Biochemist: The target is the acyl carrier protein AcpXL from Gammaproteobacteria: MNHQDVVAKLIELVTPFAEGRALVINETTGITSELGLDSLKVMDLVVAVEDEFDISVPINALAEVRTVGDFASLIQKSAG

The starting antibody Fv, numbered sequentially along each chain, is: VH: EVKLVESGGDLVKPGGSLKLSCAASGFKLSNHWMSWVRQTPDKRLEWVATIDARGGETYYPDSVKGRFTISRDNAKNTLYLQIDSLKSEDTAIYFCARIKVAGIFGYWGQGTSVTVSS VL: DIVMTQSPATLSVTPGDRVSLSCRASQTGLLGIHWYQQKSHESPRLLIKFYARLESGIPSRFSGSGSGSDFTLSINSVEPEDVGVYYCQNDLDGITTFGGGTKLEIK

Co-folded model of the target and the binder:
Amino acid sequence: MNHQDVVAKLIELVTPFAEGRALVINETTGITSELGLDSLKVMDLVVAVEDEFDISVPINALAEVRTVGDFASLIQKSAG
Amino acid sequence: EVKLVESGGDLVKPGGSLKLSCAASGFKLSNHWMSWVRQTPDKRLEWVATIDARGGETYYPDSVKGRFTISRDNAKNTLYLQIDSLKSEDTAIYFCARIKVAGIFGYWGQGTSVTVSS
Amino acid sequence: DIVMTQSPATLSVTPGDRVSLSCRASQTGLLGIHWYQQKSHESPRLLIKFYARLESGIPSRFSGSGSGSDFTLSINSVEPEDVGVYYCQNDLDGITTFGGGTKLEIK
């Protein structure tokens, strides 16, 4: 999948977590900062990503992920 | 369907060595972190090794560090565990497992039996 | 390493009973607490992720909860097929430890 396809799918996965917020989700959207996710909700999202893309997401790499675009890049790097 | 099949378990003497294999099918091994978990005769579970998807990072508990080596051959979709300097305490059923974030063991093989006896 | 202490060691119940299995961690604030079921002659099966998240395909009679260092697996109404050993697990920074297990029996 190219970057744009990954971003589109990731936005689909993220959208349920943004319910109740007036927020347009795009590549620059902050995952924790703008979505207001607690640690458990972040793990729910990561599990959904692992299932969708059939990958393991390294928890240490998540520390460097700030935006939807950052996460999409990590997904592409994790998928062979 | 995801499938993991371990092999290579045997009866060995203390001080000996074995190499266990785990054949994966239904997924690309290269996309996943993998682990070995053993079950001792008293039914306790003990994690013994983890390897990242590319094989660059490995993790072991102190109890086996220096004696156990996890490795992978992604071209063959196969995970390995080399176990050296075997002790009676290493007697167990050895499972390979596919892991998810935060150490979730979502898929397990059927296990292969290692017995260390003099 | 995080020590996971399970109690009781064995729990004998009648079908239909509500049961709770306890798991205590040696520190607080853990998210990576998971529960597994192992039936006789089988591999462990994942039941609960992150102490409270039911795994897909697991019957709804199973549930998990936790607060601080204390975690509980509950079975609303025990069925005969629930016989087996239940393990809690913690993963912290790539280091995994399991509890000693609770054996569930039907009397």
């Amino acid at each position: 999948m190219n970057h744009q396809d990954v971003v589109a799918k990731l936005i689909e996965l993220v959208t349920p977590f943004a319910e109740g917020r007036a927020l347009v989700i795009n590549e620059t959207t902050g995952i924790t900062s703008e979505l207001g996710l607690d640690s458990l909700k972040v793990m729910d999202l990561v599990v959904a990503v692992e299932d969708e893309f059939d990958i393991s997401v390294p928890i240490n790499a998540l520390a460097e992920v700030r935006t939807v675009g950052d996460f999409a890049s990590l997904i592409q790097k994790s998928a062979g | 369907e995801v499938k993991l099949v371990e092999s290579g378990g045997d009866l060995v003497k203390p001080g000996g060595s074995l190499k266990l294999s785990c054949a994966a099918s239904g997924f690309k091994l290269s996309n996943h972190w993998m682990s070995w978990v053993r079950q001792t005769p008293d039914k306790r579970l003990e994690w013994v090794a983890t390897i990242d998807a590319r094989g660059g990072e490995t993790y072991y508990p102190d109890s086996v560090k220096g004696r156990f080596t996890i490795s992978r051959d992604n071209a063959k979709n196969t995970l390995y565990l080399q176990i050296d300097s075997l002790k009676s305490e290493d007697t167990a059923i050895y499972f390979c497992a596919r892991i998810k974030v935060a150490g979730i063991f979502g898929y397990w093989g059927q296990g292969t039996s290692v017995t260390v006896s003099s | 390493d995080i020590v996971m202490t399970q109690s009781p060691a064995t729990l004998s119940v009648t079908p239909g009973d509500r049961v709770s299995l306890s798991c205590r961690a040696s520190q607080t604030g853990l998210l990576g607490i998971h529960w597994y079921q192992q039936k006789s002659h089988e591999s462990p099966r994942l039941l609960i992720k992150f102490y409270a998240r039911l795994e897909s395909g697991i019957p709804s009679r199973f549930s998990g909860s936790g607060s601080g260092s204390d975690f509980t697996l509950s079975i609303n109404s025990v069925e005969p097929e629930d016989v087996g050993v239940y393990y809690c697990q913690n993963d912290l920074d790539g280091i995994t430890t399991f509890g000693g297990g609770t054996k569930l029996e039907i009397k």

Structural biologist: Every structure and binding effect we discuss is a computer prediction, not a measurement.

Biochemist: What happens with VH I99Y and VL R53T?

Structural biologist: VH I99 hydrogen-bonds through its backbone to target S56. VL R53 lies against target L40 and forms a salt bridge with D44, close to the like-charged K41. The predicted effect is neutral, so the starting design remains the incumbent. The tyrosine keeps the backbone bond, while the threonine only grazes target D44. Losing the salt bridge may be offset by removing repulsion from target K41.

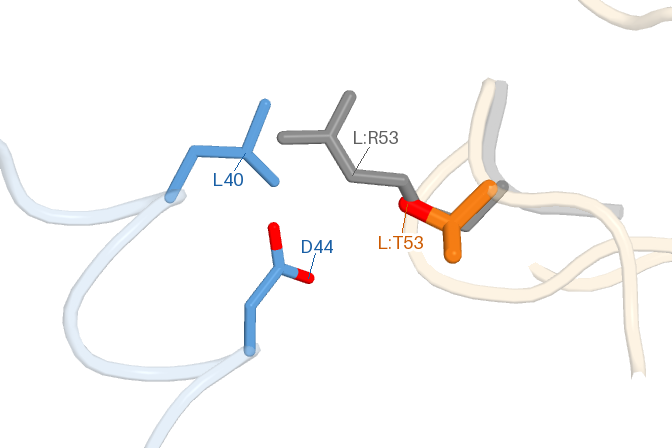
VL R53T near target L40 and D44, with the old side chain gray, the new one orange and target residues blue. In every panel, a dashed line is a polar contact in that particular model; the description keeps to bonds found in a majority of the models.

Biochemist: How about VH F27H, VH W33N and VL F50L?

Structural biologist: VH F27 grazes target D54. VH W33 rests on target S56 and P58, with a backbone bond to S56, and VL F50 covers target L40, M43 and V47. Here the predicted effect is negative. The histidine stays peripheral, the asparagine trades target P58 for a bond to the V57 backbone, and the leucine meets M43 and D44. Smaller side chains probably cover these nonpolar patches less well than aromatic rings.

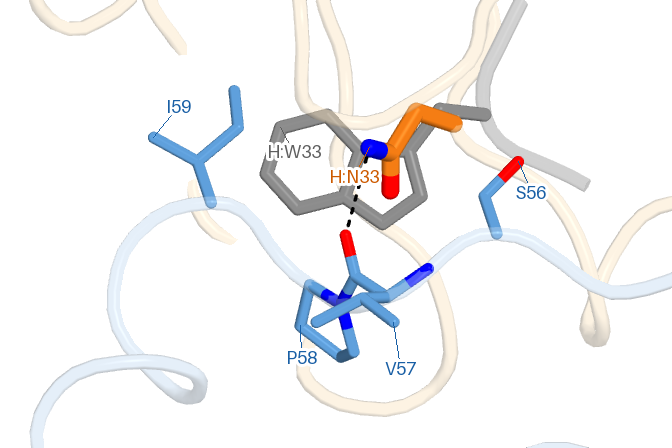
VH W33N beside target S56, V57, P58 and I59.

Biochemist: And VH N31G with VL Y51D?

Structural biologist: VH N31 nestles against target I55 and A79, bonds to the G80 backbone, and pairs backbone to backbone with S56. VL Y51 brushes target L40. The predicted effect is strongly negative. Glycine retains only the backbone pairing, and the aspartate makes no lasting contact. Losing the hold on the target's C-terminus could be costly, as could adding negative charge near an acidic protein.

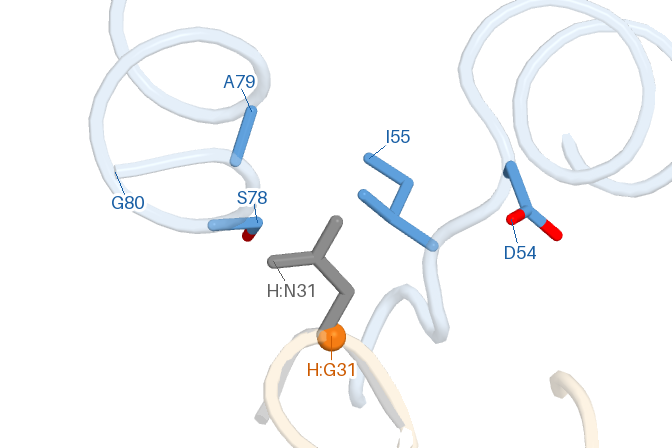
VH N31G with target I55, A79, G80 and their neighbors.

Biochemist: Suppose we take VH N31L, VH H32Q and VL L31Y.

Structural biologist: VH N31 holds target I55, S56, A79 and G80. VH H32 sits against target D54 and I55, bonding to both the side chain and backbone of D54, while VL L31 touches target S39. This variant has a large negative predicted effect. The new leucine preserves the packing, but its side chain cannot hydrogen-bond to target G80. Glutamine gains a bond to target S56 but loses the one to the D54 side chain, and tyrosine shifts to L40. The missing polar bonds are plausible causes.

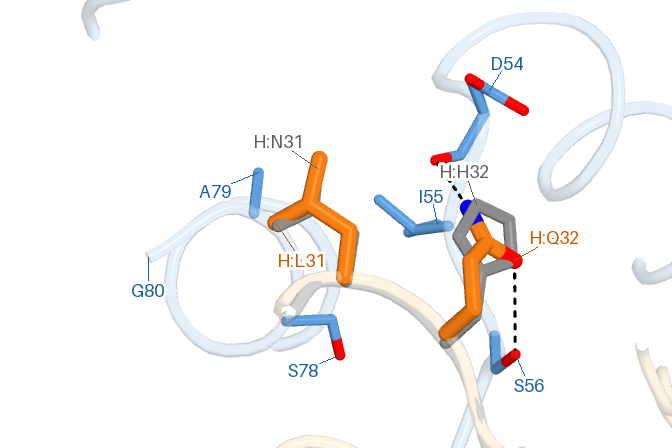
VH N31L and H32Q around target D54, I55, S56, A79 and G80.

Biochemist: What about VH R98K, VH V101L and VL F50L?

Structural biologist: VH R98 forms a salt bridge with target D54. VH V101 fits among target M43, V46, E50 and I59, with a backbone bond to E50, and VL F50 spans target L40, M43 and V47. Conservative as the substitutions look, their predicted effect is strongly negative. Lysine keeps the salt bridge, but VH L101 no longer packs against target E50, and VL L50 reaches only M43. Shape seems to matter on this helical face, though no single substitution can be blamed.

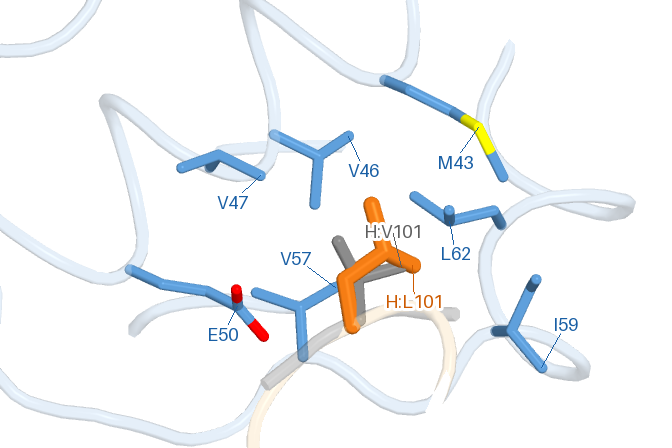
VH V101L among target M43, V46, V47, E50 and I59.

Biochemist: Where do VH K28F, VH R54Y and VL L31G lead?

Structural biologist: VH K28 and VH R54 only skim target G80 and K77, respectively, and VL L31 touches target S39. The predicted effect is negative by a wide margin. Phenylalanine grazes target D54 and tyrosine settles on S78, but glycine loses contact. Elsewhere, VH W33 leaves target P58 and VH I99 loses its bond to S56, suggesting that peripheral changes can unsettle the center.

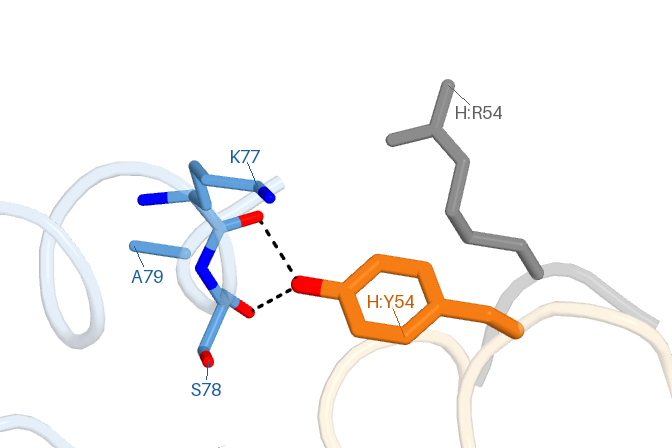
VH R54Y near target K77, S78 and A79.

Biochemist: Consider VH F27Y, VH K100R and VL R53K.

Structural biologist: VH F27 is just within reach of target D54. VH K100 lies along target E50 and pairs with D51, while VL R53 contacts target L40 and D44. A negative effect is predicted. The tyrosine stays marginal and both salt bridges survive, but the packing against target E50 and L40 goes. Preserving charge is apparently not enough.

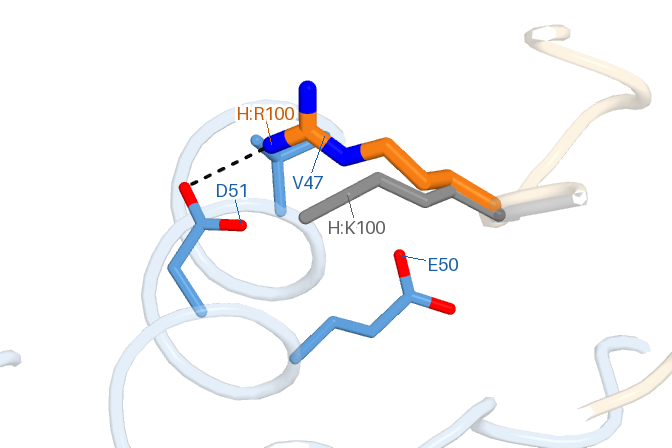
VH K100R with target V47, E50 and D51.

Biochemist: And if VH N31L comes with VH H32T and VL R53K?

Structural biologist: VH N31 bonds to target G80 and S56, VH H32 to target D54, and VL R53 bridges to target D44. The predicted effect is heavily negative. Leucine again lacks the bond to target G80, threonine hardly reaches D54, I55 or S56, and lysine touches D44 without a salt bridge. The weakened grip of CDR-H1 is a likely contributor.

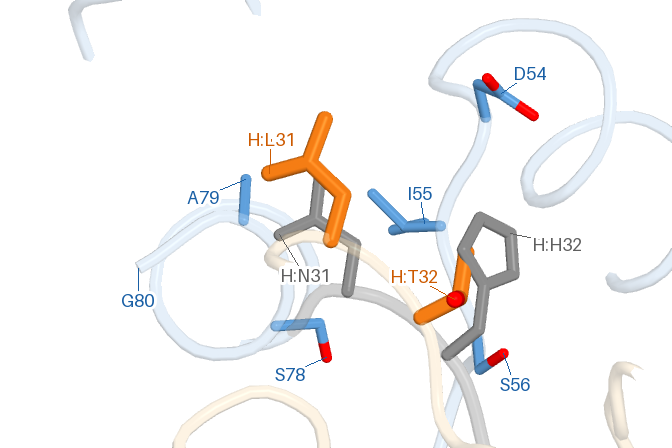
VH N31L and H32T beside target D54, I55, S56, A79 and G80.

Biochemist: What do VH I99A and VL F50K do?

Structural biologist: VH I99 supplies a backbone bond to target S56, and VL F50 covers target L40, M43 and V47. Their predicted effect is strongly negative. The complex cannot be modelled reliably, so there are no new contacts to interpret. A charge may be unwelcome on that nonpolar patch, and alanine may leave CDR-H3 poorly supported.

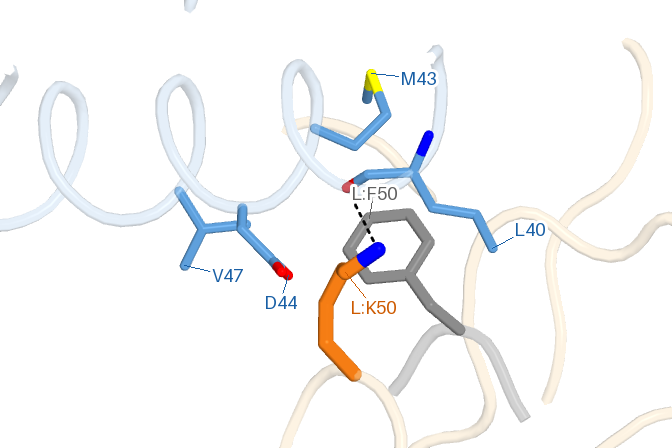
VL F50K with target L40, M43, D44 and V47.

Biochemist: How do VH K28T, VH H32N and VL D93E fare?

Structural biologist: VH K28 skims target G80, VH H32 bonds to target D54 and leans on I55, and VL D93 has no stable contact. The predicted effect is positive, and this variant becomes the incumbent, with all three substitutions carried forward. Threonine bonds to target D54 through both backbone and side chain. Asparagine preserves the histidine's bonds and adds one to target S56, while the glutamate stays out of contact. This richer network probably explains the gain, which comes even though VH K100 exchanges its salt bridge with target D51 for a bond to the I55 backbone.

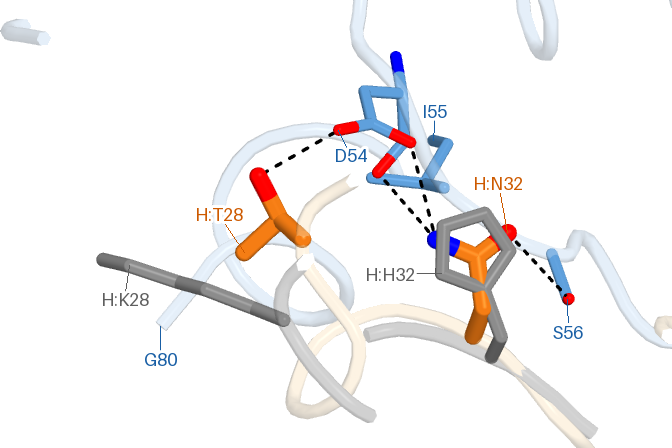
VH H32N and K28T around target D54, I55, S56 and G80.

Biochemist: From there, what about VH F27L, VH N32R and VH R54D?

Structural biologist: VH F27 grazes target D54, VH N32 bonds to target D54 and S56, and VH R54 brushes target K77 through G80. Against the new incumbent, the predicted effect is sharply negative. No dependable binding arrangement emerges. Arginine may be too long for the asparagine's site, and aspartate may be repelled by the target's terminal carboxylate, but both ideas are speculative.

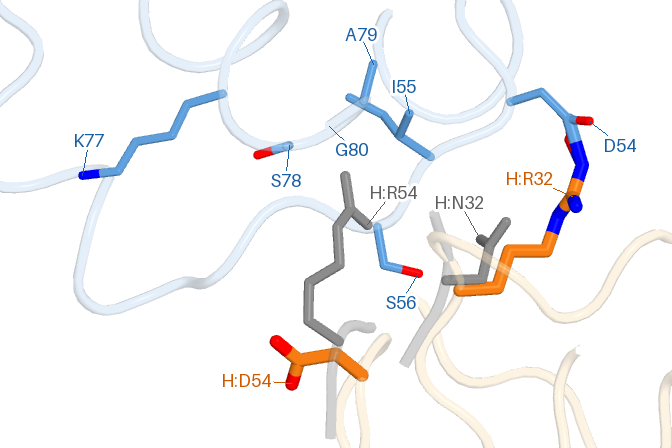
VH N32R and R54D near target D54 to S56 and K77 to G80.

Biochemist: Take VH N31S, VL F50V and VL Y51Q.

Structural biologist: VH N31 contacts target I55, S56, A79 and G80. VL F50 covers target L40, M43 and V47, and VL Y51 now rests on L40 too. The prediction is a large negative effect. Serine bonds to the backbone of target A79 instead of G80 and stops packing against A79. Both new VL residues touch only target L40, and VH N32 loses its bond to S56. Shrinking these side chains probably loosens both regions.

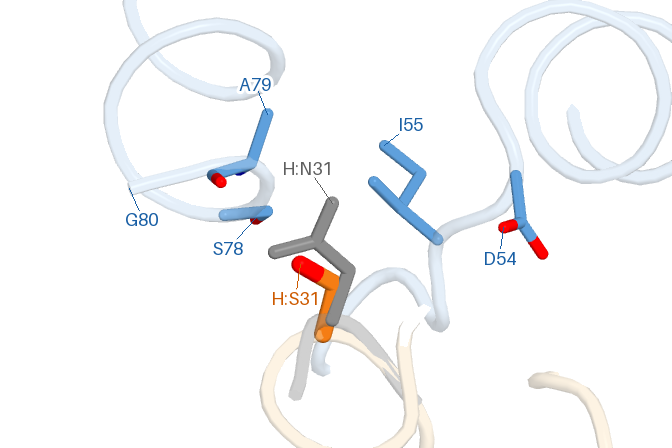
VH N31S beside target I55, S78, A79 and G80.

Biochemist: What comes of VH N32K, VH I104F and VL F50L?

Structural biologist: VH N32 links target D54 and S56 while leaning on I55. VH I104 just reaches target V47, at the patch VL F50 covers. The predicted effect is strongly negative. Lysine gains a salt bridge to target D54 but gives up I55 and S56, and VH T28 loses its bonds to D54. The new phenylalanine meets target V47, while the leucine holds only L40 and M43. The salt bridge seems a poor trade for the hydrogen-bond network.

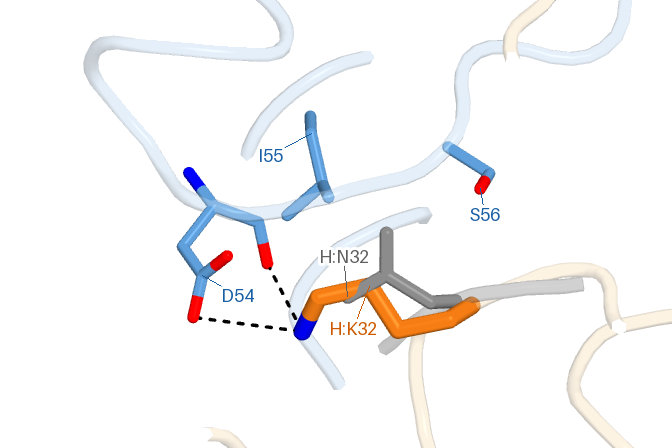
VH N32K with target D54, I55 and S56.

Biochemist: And VH L29F with VH I99V?

Structural biologist: VH L29 has no lasting target contact, and VH I99 bonds to target S56 through its backbone. This pair has a positive predicted effect, so both substitutions enter the incumbent. Phenylalanine remains out of contact and valine keeps the same bond, so the contacts do not explain the gain. Better internal support for the loops is one possibility.

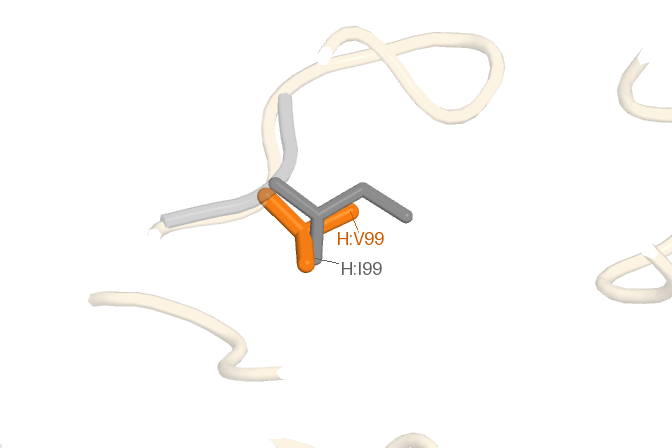
VH I99V, with no target residue close enough to be drawn.

Biochemist: What about VH T28Q and VL F50S?

Structural biologist: VH T28 bonds to target D54 through backbone and side chain, and in this incumbent VL F50 rests on target M43. The predicted effect is strongly negative. Glutamine keeps the backbone bond and lies against target D54, but the side-chain bond disappears. Serine only skims target L40, M43 and D44. Either loss could account for the decline.

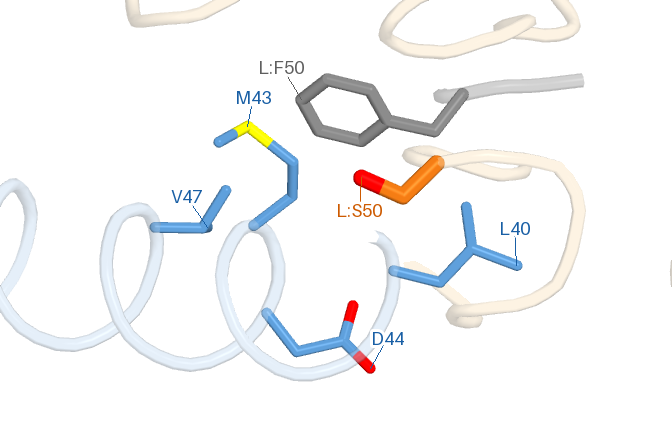
VL F50S near target L40, M43, D44 and V47.

Biochemist: Which design is best overall?

Structural biologist: The incumbent with VH K28T, L29F, H32N and I99V plus VL D93E. It is predicted to bind better than the start, with a confidently modelled interface: VH: EVKLVESGGDLVKPGGSLKLSCAASGFTFSNNWMSWVRQTPDKRLEWVATIDARGGETYYPDSVKGRFTISRDNAKNTLYLQIDSLKSEDTAIYFCARVKVAGIFGYWGQGTSVTVSS VL: DIVMTQSPATLSVTPGDRVSLSCRASQTGLLGIHWYQQKSHESPRLLIKFYARLESGIPSRFSGSGSGSDFTLSINSVEPEDVGVYYCQNDLEGITTFGGGTKLEIK

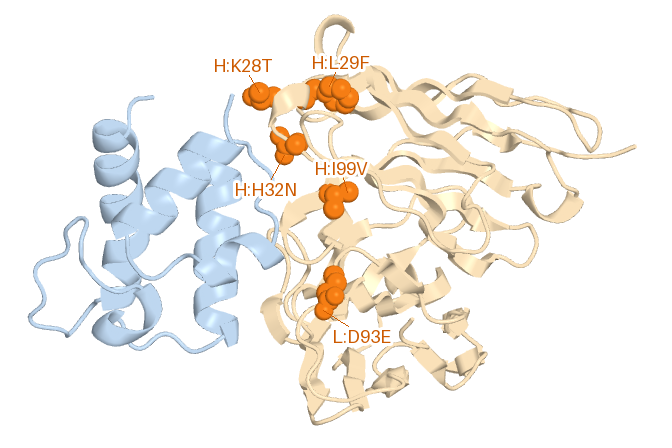
The final complex, with the target pale blue, the binder pale orange and side chains that differ from the start as orange spheres.

Biochemist: So what does this target want from a binder?

Structural biologist: The predictions favor compact polar side chains along the target's D54 to S56 loop and C-terminus: threonine at VH 28 and asparagine at VH 31 and 32. They favor keeping VH W33 over target P58 and VH R98 paired with target D54. VH 99 contributes a backbone bond, and valine suits it. On the helical face, they favor VH K100 along target E50, the compact VH V101 among target V46, E50 and I59, and an aromatic ring at VL 50 against target M43. VL L31, Y51 and R53 cover target L40, though the salt bridge from VL R53 to target D44 appears dispensable.

The predictions argue against long basic residues at VH 32, replacing VH N31, and smaller or charged residues at VL 50. Since substitutions always come in groups, these preferences are inferences, but precise hydrogen bonding and nonpolar fit seem to count for more than added charge.